Student: We have deoxycytidylate deaminase from a Phenylobacterium species and a minibinder modelled against it.

Target: MQTFSPTWSRRFLRLALEVASWSKDPKGGVGAVLVDERKRVVGLGFNGFPDRIPDDPALLADPEAKLPRMIHAEVNAVLNATRSVHGAALFTTLTPCAECAKLIIQAGVAQVYRLPHPQHRHQRWGPSFDLAAQILGEAGVPITTVELTEAD

Starting binder: SEEEELAGMLEPHNLVRDYLLVKQAEARRRRRAGQASPAEDRMNRRLARYLRRLRRRYDEKRRRQ

Backbone model:
């Protein structure tokens, strides 16, 4: 398995941030980019409602309506893929949840790169992030935190 | 160096461009079949806009050399 250099990891995470900015989620979007071993993008996606469900502001503003309808960025990245994602690296702006960790493993994704958690998210969501990391670790899928620098 | 920085600005563009070309071809095929997806079309337009922004920044920096 070939790892990505910090320079390349930051490049793909900046693309994932651009993709995240397209999300309508008022709590902040998540972006995901799948890249093959030859550094070619094979898929990308952001969290959102299914394409055929309108982005109704009332549904987006209500967590009890929003969350059941939301498709995660990682899932959309796989669904938007143009080629097999087996052996690919996932670059994501937020740590996958446990459900996405299972899908990442089953799709054959070989490694995950992510941005650091915001401090407030770590305090509230740390156990959920830890479970996802544990599940990825059980399958031998490394997860690497990448710091973005001003030089990039 | 400036040359290395300029090359680095364009490399992500080239690696994403092939993905976009495939997605645009898929979108054209779906439209011909009466199965167009407005959400897919919007995503492809956003990605194309992003690539144009990267290319403009590259061209602008190159002129300043």
């Amino acid at each position: 398995m070939q790892t990505f250099s910090p320079t390349w990891s930051r490049r793909f995470l900046r693309l994932a941030l651009e993709v995240a900015s397209w999300s309508k989620d008022p709590k902040g979007g998540v972006g995901a980019v799948l890249v093959d071993e030859r550094k070619r993008v094979v898929g990308l996606g952001f969290n959102g409602f299914p394409d055929r469900i309108p982005d109704d502001p009332a549904l987006l503003a209500d967590p009890e309506a929003k969350l059941p309808r939301m498709i995660h960025a990682e899932v959309n990245a796989v669904l938007n893929a143009t080629r097999s994602v087996h052996g690919a690296a996932l670059f994501t702006t937020l740590t996958p949840c446990a459900e996405c960790a299972k899908l990442i493993i089953q799709a054959g994704v070989a490694q995950v790169y992510r941005l650091p958690h915001p401090q407030h998210r770590h305090q509230r969501w740390g156990p959920s992030f830890d479970l996802a990391a544990q599940i990825l670790g059980e399958a031998g899928v490394p997860i690497t935190t990448v710091e973005l620098t001003e030089a990039d | 160096s400036e040359e290395e920085e300029l090359a680095g600005m364009l490399e992500p563009h080239n690696l994403v461009r092939d993905y976009l070309l495939v997605k645009q071809a898929e979108a054209r095929r779906r439209r011909r079949a009466g199965q167009a997806s407005p959400a897919e079309d919007r995503m492809n337009r956003r990605l194309a806009r992003y690539l144009r922004r990267l290319r403009r920044r590259y061209d602008e920096k190159r002129r300043r050399q």

Where do they meet?

Tutor: The binder's first helix lies along target Trp8, Arg11 and Lys39, the strand around Val42 to Leu44, and Asn80 and Thr82. Its second helix faces target Leu15, Glu18, Trp22, Leu44 and Asp51. All structures and outcomes here come from computation, and no affinity is measured. Each mutant is built on the current lead, the best design so far, and compared with it.

Student: What do K23L and E26L do in the first helix?

Tutor: Predicted affinity decreases sharply. Binder Lys23 rests on target Thr82 and hydrogen-bonds to the backbone of Asn80, while binder Glu26 only grazes Thr82. A leucine side chain cannot make that bond, which may matter, but the model cannot place this mutant reliably, and either substitution could be responsible.

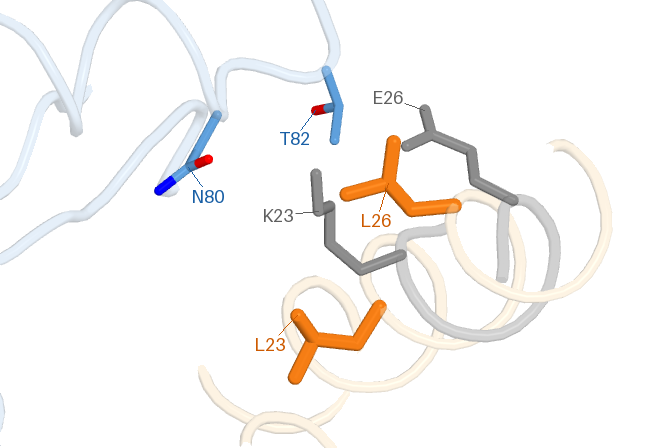
E26L and K23L are overlaid on the lead's pose near target Asn80 and Thr82, with old side chains gray, new ones orange and target residues blue. Throughout, dashed lines are the polar contacts of just the one model drawn; a bond that most other predictions lack is treated as absent in the text.

Student: And E26L with Y50L?

Tutor: This mutant is far less likely to bind, by the model, and has no dependable pose. Binder Tyr50, in the second helix, lies against target Leu15 and Glu18. Leucine lacks its broad ring and polar tip, but E26L is common to both mutants so far and could also explain the loss.

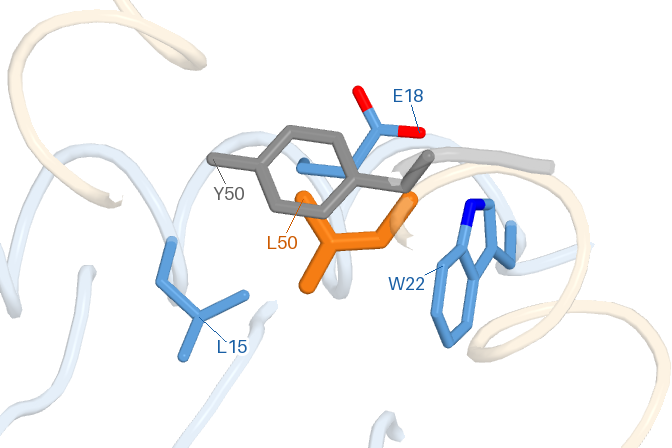
Y50L is overlaid on the lead's pose beside target Leu15, Glu18 and Trp22.

Student: How about L15I and L47I, one in each helix?

Tutor: Predicted affinity increases, and this becomes the current lead. Binder position 15 stays on target Trp8 but trades Lys39 for the hydrophobic Phe12 and Val41. Binder Ile47 touches target Trp22 and Leu44, as leucine does, and binder Val16 picks up target Leu15. Branching nearer the backbone may fit these nonpolar surfaces better, though neither substitution can be credited alone.

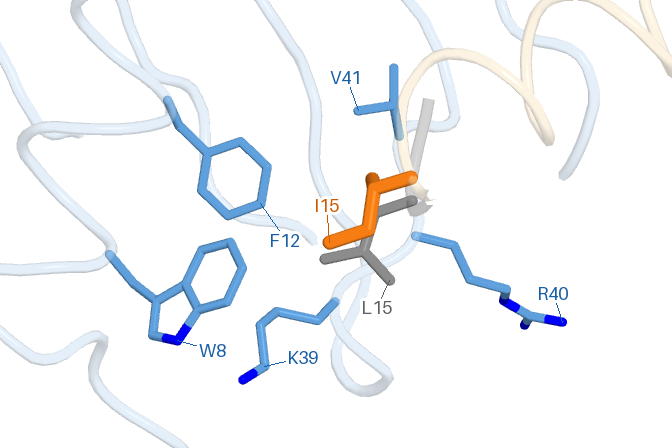
L15I is shown among target Trp8, Phe12, Lys39, Arg40 and Val41.

Student: What about G8D with Y50K?

Tutor: The predicted effect is strongly negative, with no trustworthy placement. Binder Gly8, in the first helix, only brushes target Arg11. One might expect aspartate to pair with that arginine, and Lys50 with target Glu18. However, the ring against target Leu15 is gone, and charge may be a poor replacement for packing.

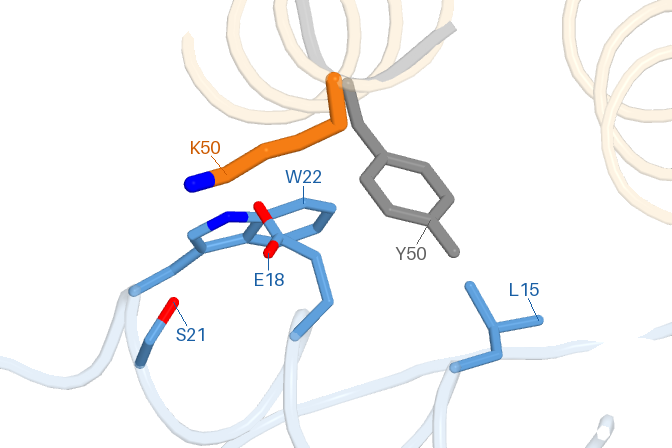
Y50K is overlaid on the lead's pose near target Leu15, Glu18, Ser21 and Trp22.

Student: What does V16I do alone?

Tutor: Predicted affinity is essentially unchanged, so the lead stays. Either side chain rests on target Leu15, while binder Ile15 loses target Val41. The extra carbon seems to add little.

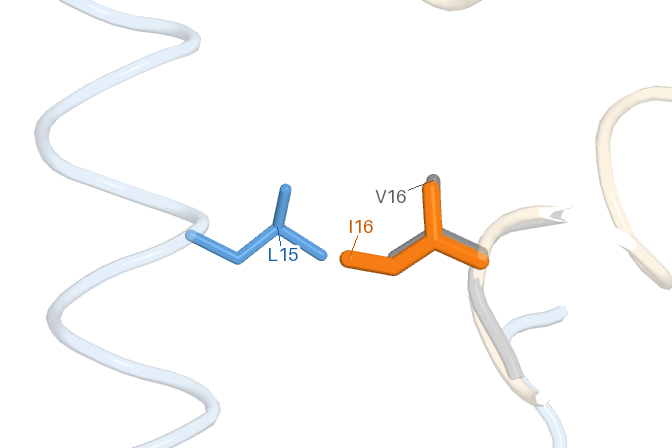
V16I is shown against target Leu15.

Student: And V22A with I47L?

Tutor: That pair comes out behind in the prediction. Binder position 22, in the first helix, still touches target Thr82, and position 47 still meets Trp22 and Leu44, but binder Met43 loses target Phe46. Alanine offers less surface and the restored leucine may fit less snugly, although their effects cannot be separated.

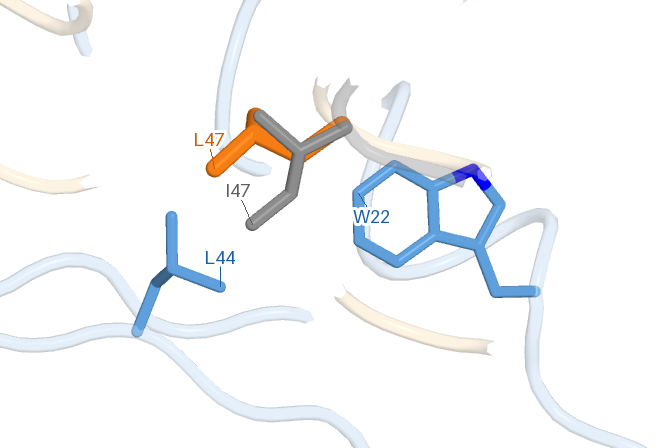
I47L is shown beside target Trp22 and Leu44.

Student: How does G8A with R53Q fare?

Tutor: It is expected to be a much weaker binder. Binder Arg53, in the second helix, forms a salt bridge with target Glu18, which neutral glutamine hardly reaches. Binder Ala8, like glycine, just skims target Arg11. The lost bridge is the visible difference, but the alanine could be the real cost.

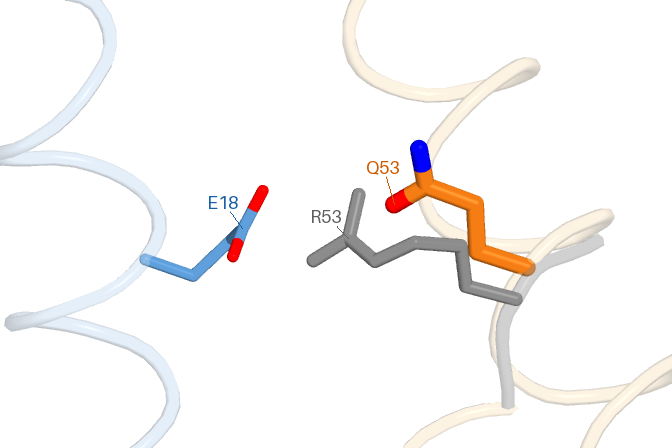
R53Q is shown near target Glu18.

Student: What happens with R46N, in the second helix?

Tutor: The predicted effect is positive, and the mutant takes over as the current lead. Binder Arg46 lies on target Trp22 but brings its positive charge close to target Lys24. Asparagine keeps the tryptophan contact without the charge, so relief of repulsion is a plausible explanation.

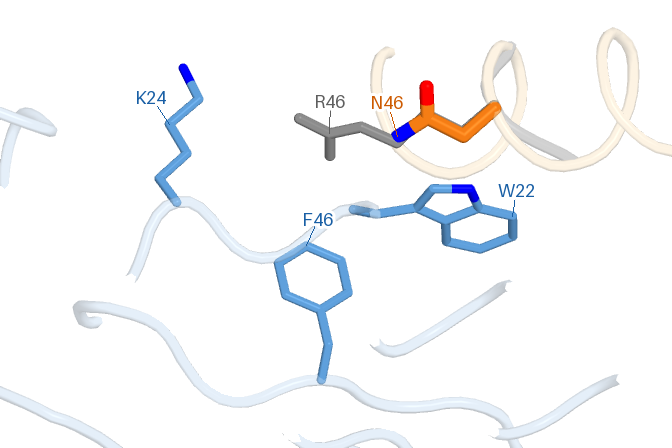
R46N is shown with target Trp22, Lys24 and Phe46.

Student: What about P12F and M43F?

Tutor: This mutant is expected to be a stronger binder and becomes the current lead. In the first helix, binder Pro12 touches target Trp8 and Arg11, and phenylalanine extends that to the target's own Phe12 and Leu15. In the second, binder Phe43 meets target Trp22, Leu44 and Phe46, as methionine does. Rings plausibly suit both aromatic patches, though the gain belongs to the pair. Meanwhile, binder Ile15 exchanges target Phe12 for Lys39 and Arg40, and binder Val16 eases off target Leu15.

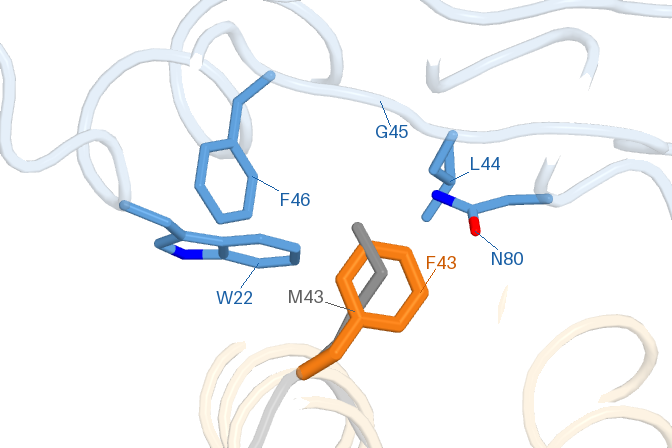
M43F is shown among target Trp22, Leu44, Gly45, Phe46 and Asn80.

Student: And E11D with V16I, both in the first helix?

Tutor: The prediction hardly moves, and neither is kept. Binder Glu11 lies on target Trp8 and forms a salt bridge with Lys39, whereas the shorter aspartate keeps only Trp8. Binder Ile16 regains target Leu15. The changes may cancel, or both may be minor.

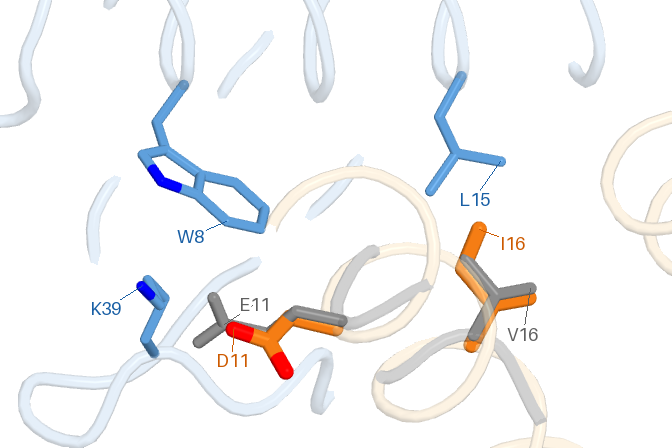
E11D and V16I are shown with target Trp8, Leu15 and Lys39.

Student: What do Y19H and S37K do?

Tutor: They come out about level in the prediction, leaving the lead in place. Binder Tyr19, in the first helix, covers target Val41 through Leu44 and Thr82, and hydrogen-bonds to the backbones of Leu44 and Asn80. Histidine keeps most of that packing and bonds to the Val41 backbone instead, so another polar ring seems acceptable. In the binder's loop, Ser37 grazes target Asp51, and lysine finds no lasting partner.

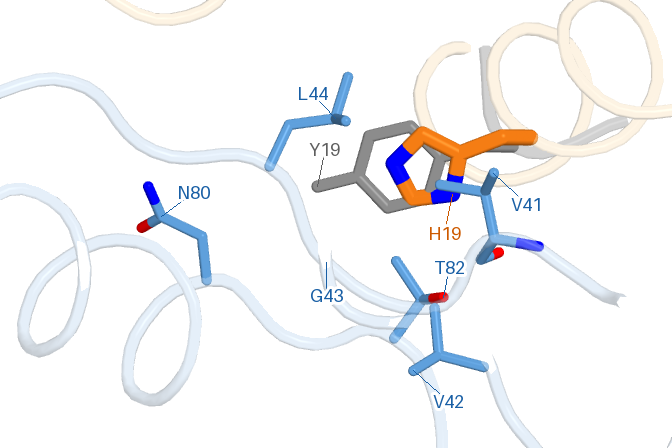
Y19H is shown against target Val41 through Leu44, Asn80 and Thr82.

Student: How about E11L?

Tutor: There is no clear predicted effect, so it is not adopted. Leucine stays on target Trp8 but cannot form the bridge to Lys39, and binder Ile15 also leaves that lysine. The bridge appears dispensable, perhaps because water competes for such charges.

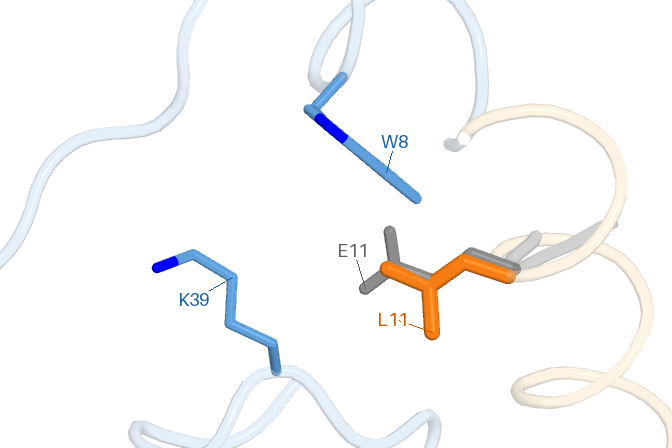
E11L is shown beside target Trp8 and Lys39.

Student: And R53Y?

Tutor: Predicted affinity holds steady, as does the lead. The bridge to target Glu18 disappears, tyrosine makes no consistent contact, and binder Arg42 comes near the like-charged target Lys24. So bridge loss alone is a poor explanation for the G8A and R53Q result. Suspicion shifts toward Ala8, though the lead has since changed and the contacts do not settle it.

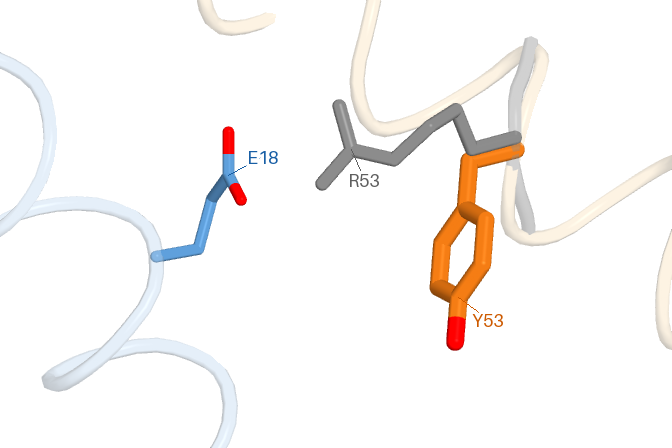
R53Y is shown near target Glu18.

Student: What does Y19R do?

Tutor: By the model, it is much less likely to bind. The binder shifts, and Arg19 ends up on target Trp22, losing tyrosine's strand packing and backbone hydrogen bonds. Binder Phe12 also loses target Leu15, and binder Ile15 loses target Lys39 and Arg40. Given the histidine result, this spot seems to suit a compact polar ring far better than a long, charged chain.

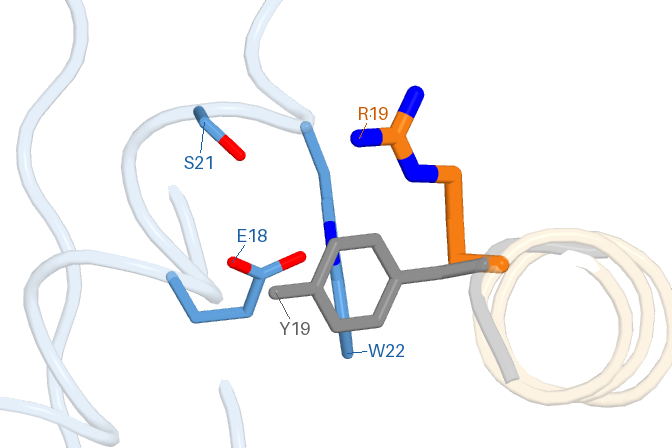
Y19R is shown near target Glu18, Ser21 and Trp22, with the lead overlaid on the mutant's pose.

Student: How about E5R with R42Q?

Tutor: The predicted effect is neutral, and the lead stands. Early in the first helix, binder Glu5 skims target Arg11 and Ala151, while arginine hydrogen-bonds to the Ala151 backbone. In the second, binder Arg42 brushes target Asp55, and glutamine has no stable contact. Both positions look peripheral.

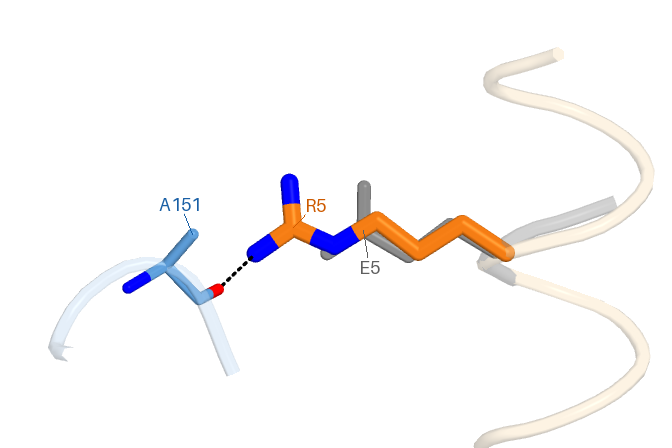
E5R is shown beside target Ala151.

Student: And E5Q with Y50E?

Tutor: Predicted affinity decreases steeply, and the pose is uncertain. Binder Glu5 has only glancing contacts, whereas Y50E removes the ring from target Leu15 and would put a negative charge near Glu18. Every mutant lacking Tyr50 falls far behind in the prediction. That implicates the tyrosine, although each carries a second substitution.

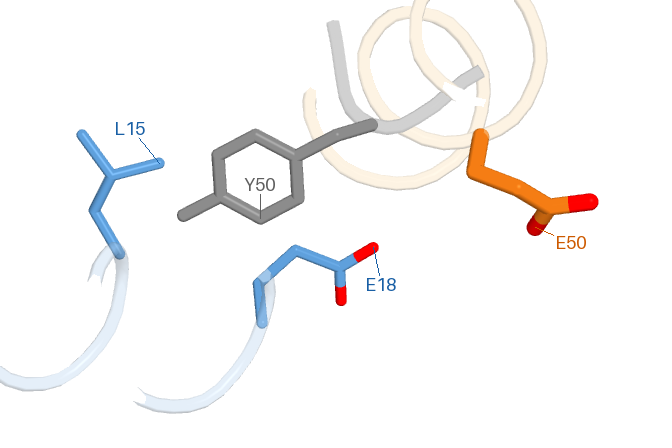
Y50E is overlaid on the lead's pose beside target Leu15 and Glu18.

Student: What about E11H with R53Y?

Tutor: It is expected to bind about as well as the lead, which it does not replace. Binder His11 stays on target Trp8, Tyr53 has no persistent partner, and binder Ile15 leaves target Lys39. The bridges to target Lys39 and Glu18 are both gone, suggesting that packing does more of the work.

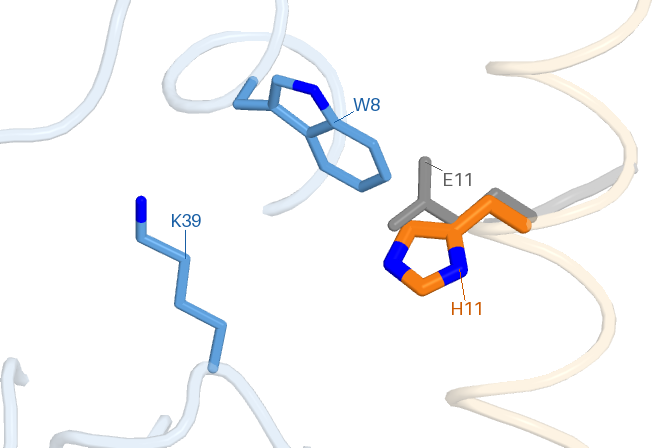
E11H is shown with target Trp8 and Lys39.

Student: And I15V with N46G?

Tutor: Predicted affinity stays much the same, so neither is carried forward. Binder Val15 keeps target Arg40 and Val41 but gives up Trp8 and Lys39, and binder Gly46 scarcely reaches target Trp22. This fits the idea that R46N helps by removing arginine more than by adding asparagine.

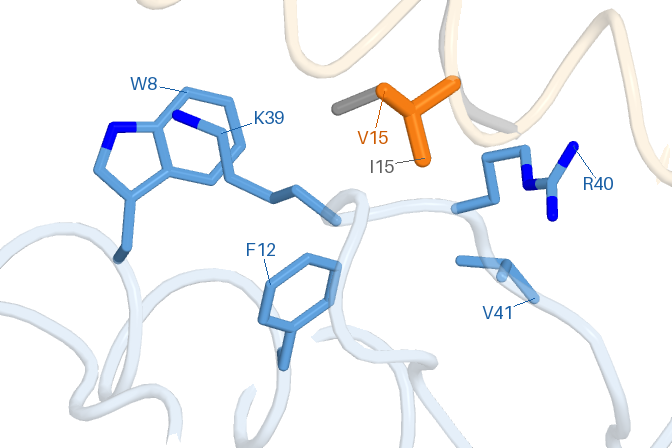
I15V is shown among target Trp8, Phe12, Lys39, Arg40 and Val41.

Student: Which design is best overall?

Tutor: The one carrying P12F, L15I, M43F, R46N and L47I. It comes out far ahead of the start in the prediction, with a confidently modelled interface.

Final binder: SEEEELAGMLEFHNIVRDYLLVKQAEARRRRRAGQASPAEDRFNRNIARYLRRLRRRYDEKRRRQ

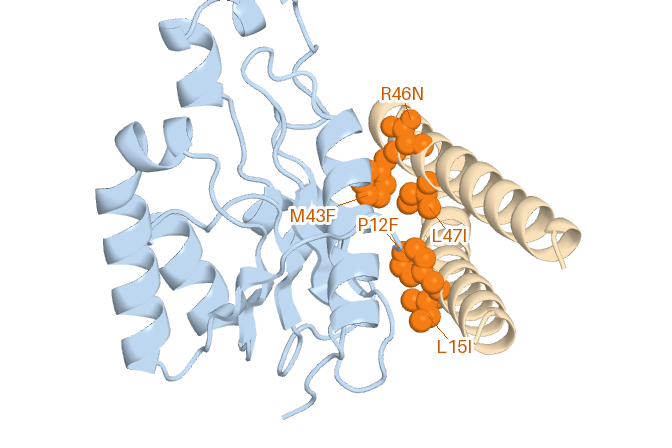
The whole final complex shows the target in pale blue and the binder in pale orange, with side chains that differ from the start as orange spheres.

Student: So what does this target want from a binder?

Tutor: The predictions favor hydrophobic and aromatic packing from both helices. On the binder's first helix, that means Phe12 against target Trp8, Phe12 and Leu15, and isoleucine or perhaps valine at 15, by target Val41. Position 19 needs a ring that can hydrogen-bond to the target's backbone, such as tyrosine or histidine. On the second helix, they favor binder Phe43 and Ile47 over target Trp22 and Leu44, a small uncharged residue at 46, and Tyr50 against target Leu15 and Glu18. Support for most of these comes from paired substitutions.

Binder positions 5, 11, 16, 37 and 42 look tolerant, and the salt bridges from 11 and 53 appear optional. The clearest things to avoid are arginine at binder position 19 and arginine at 46, near target Lys24. More tentatively, the predictions favor leaving binder Gly8, Val22, Lys23 and Glu26 as they are.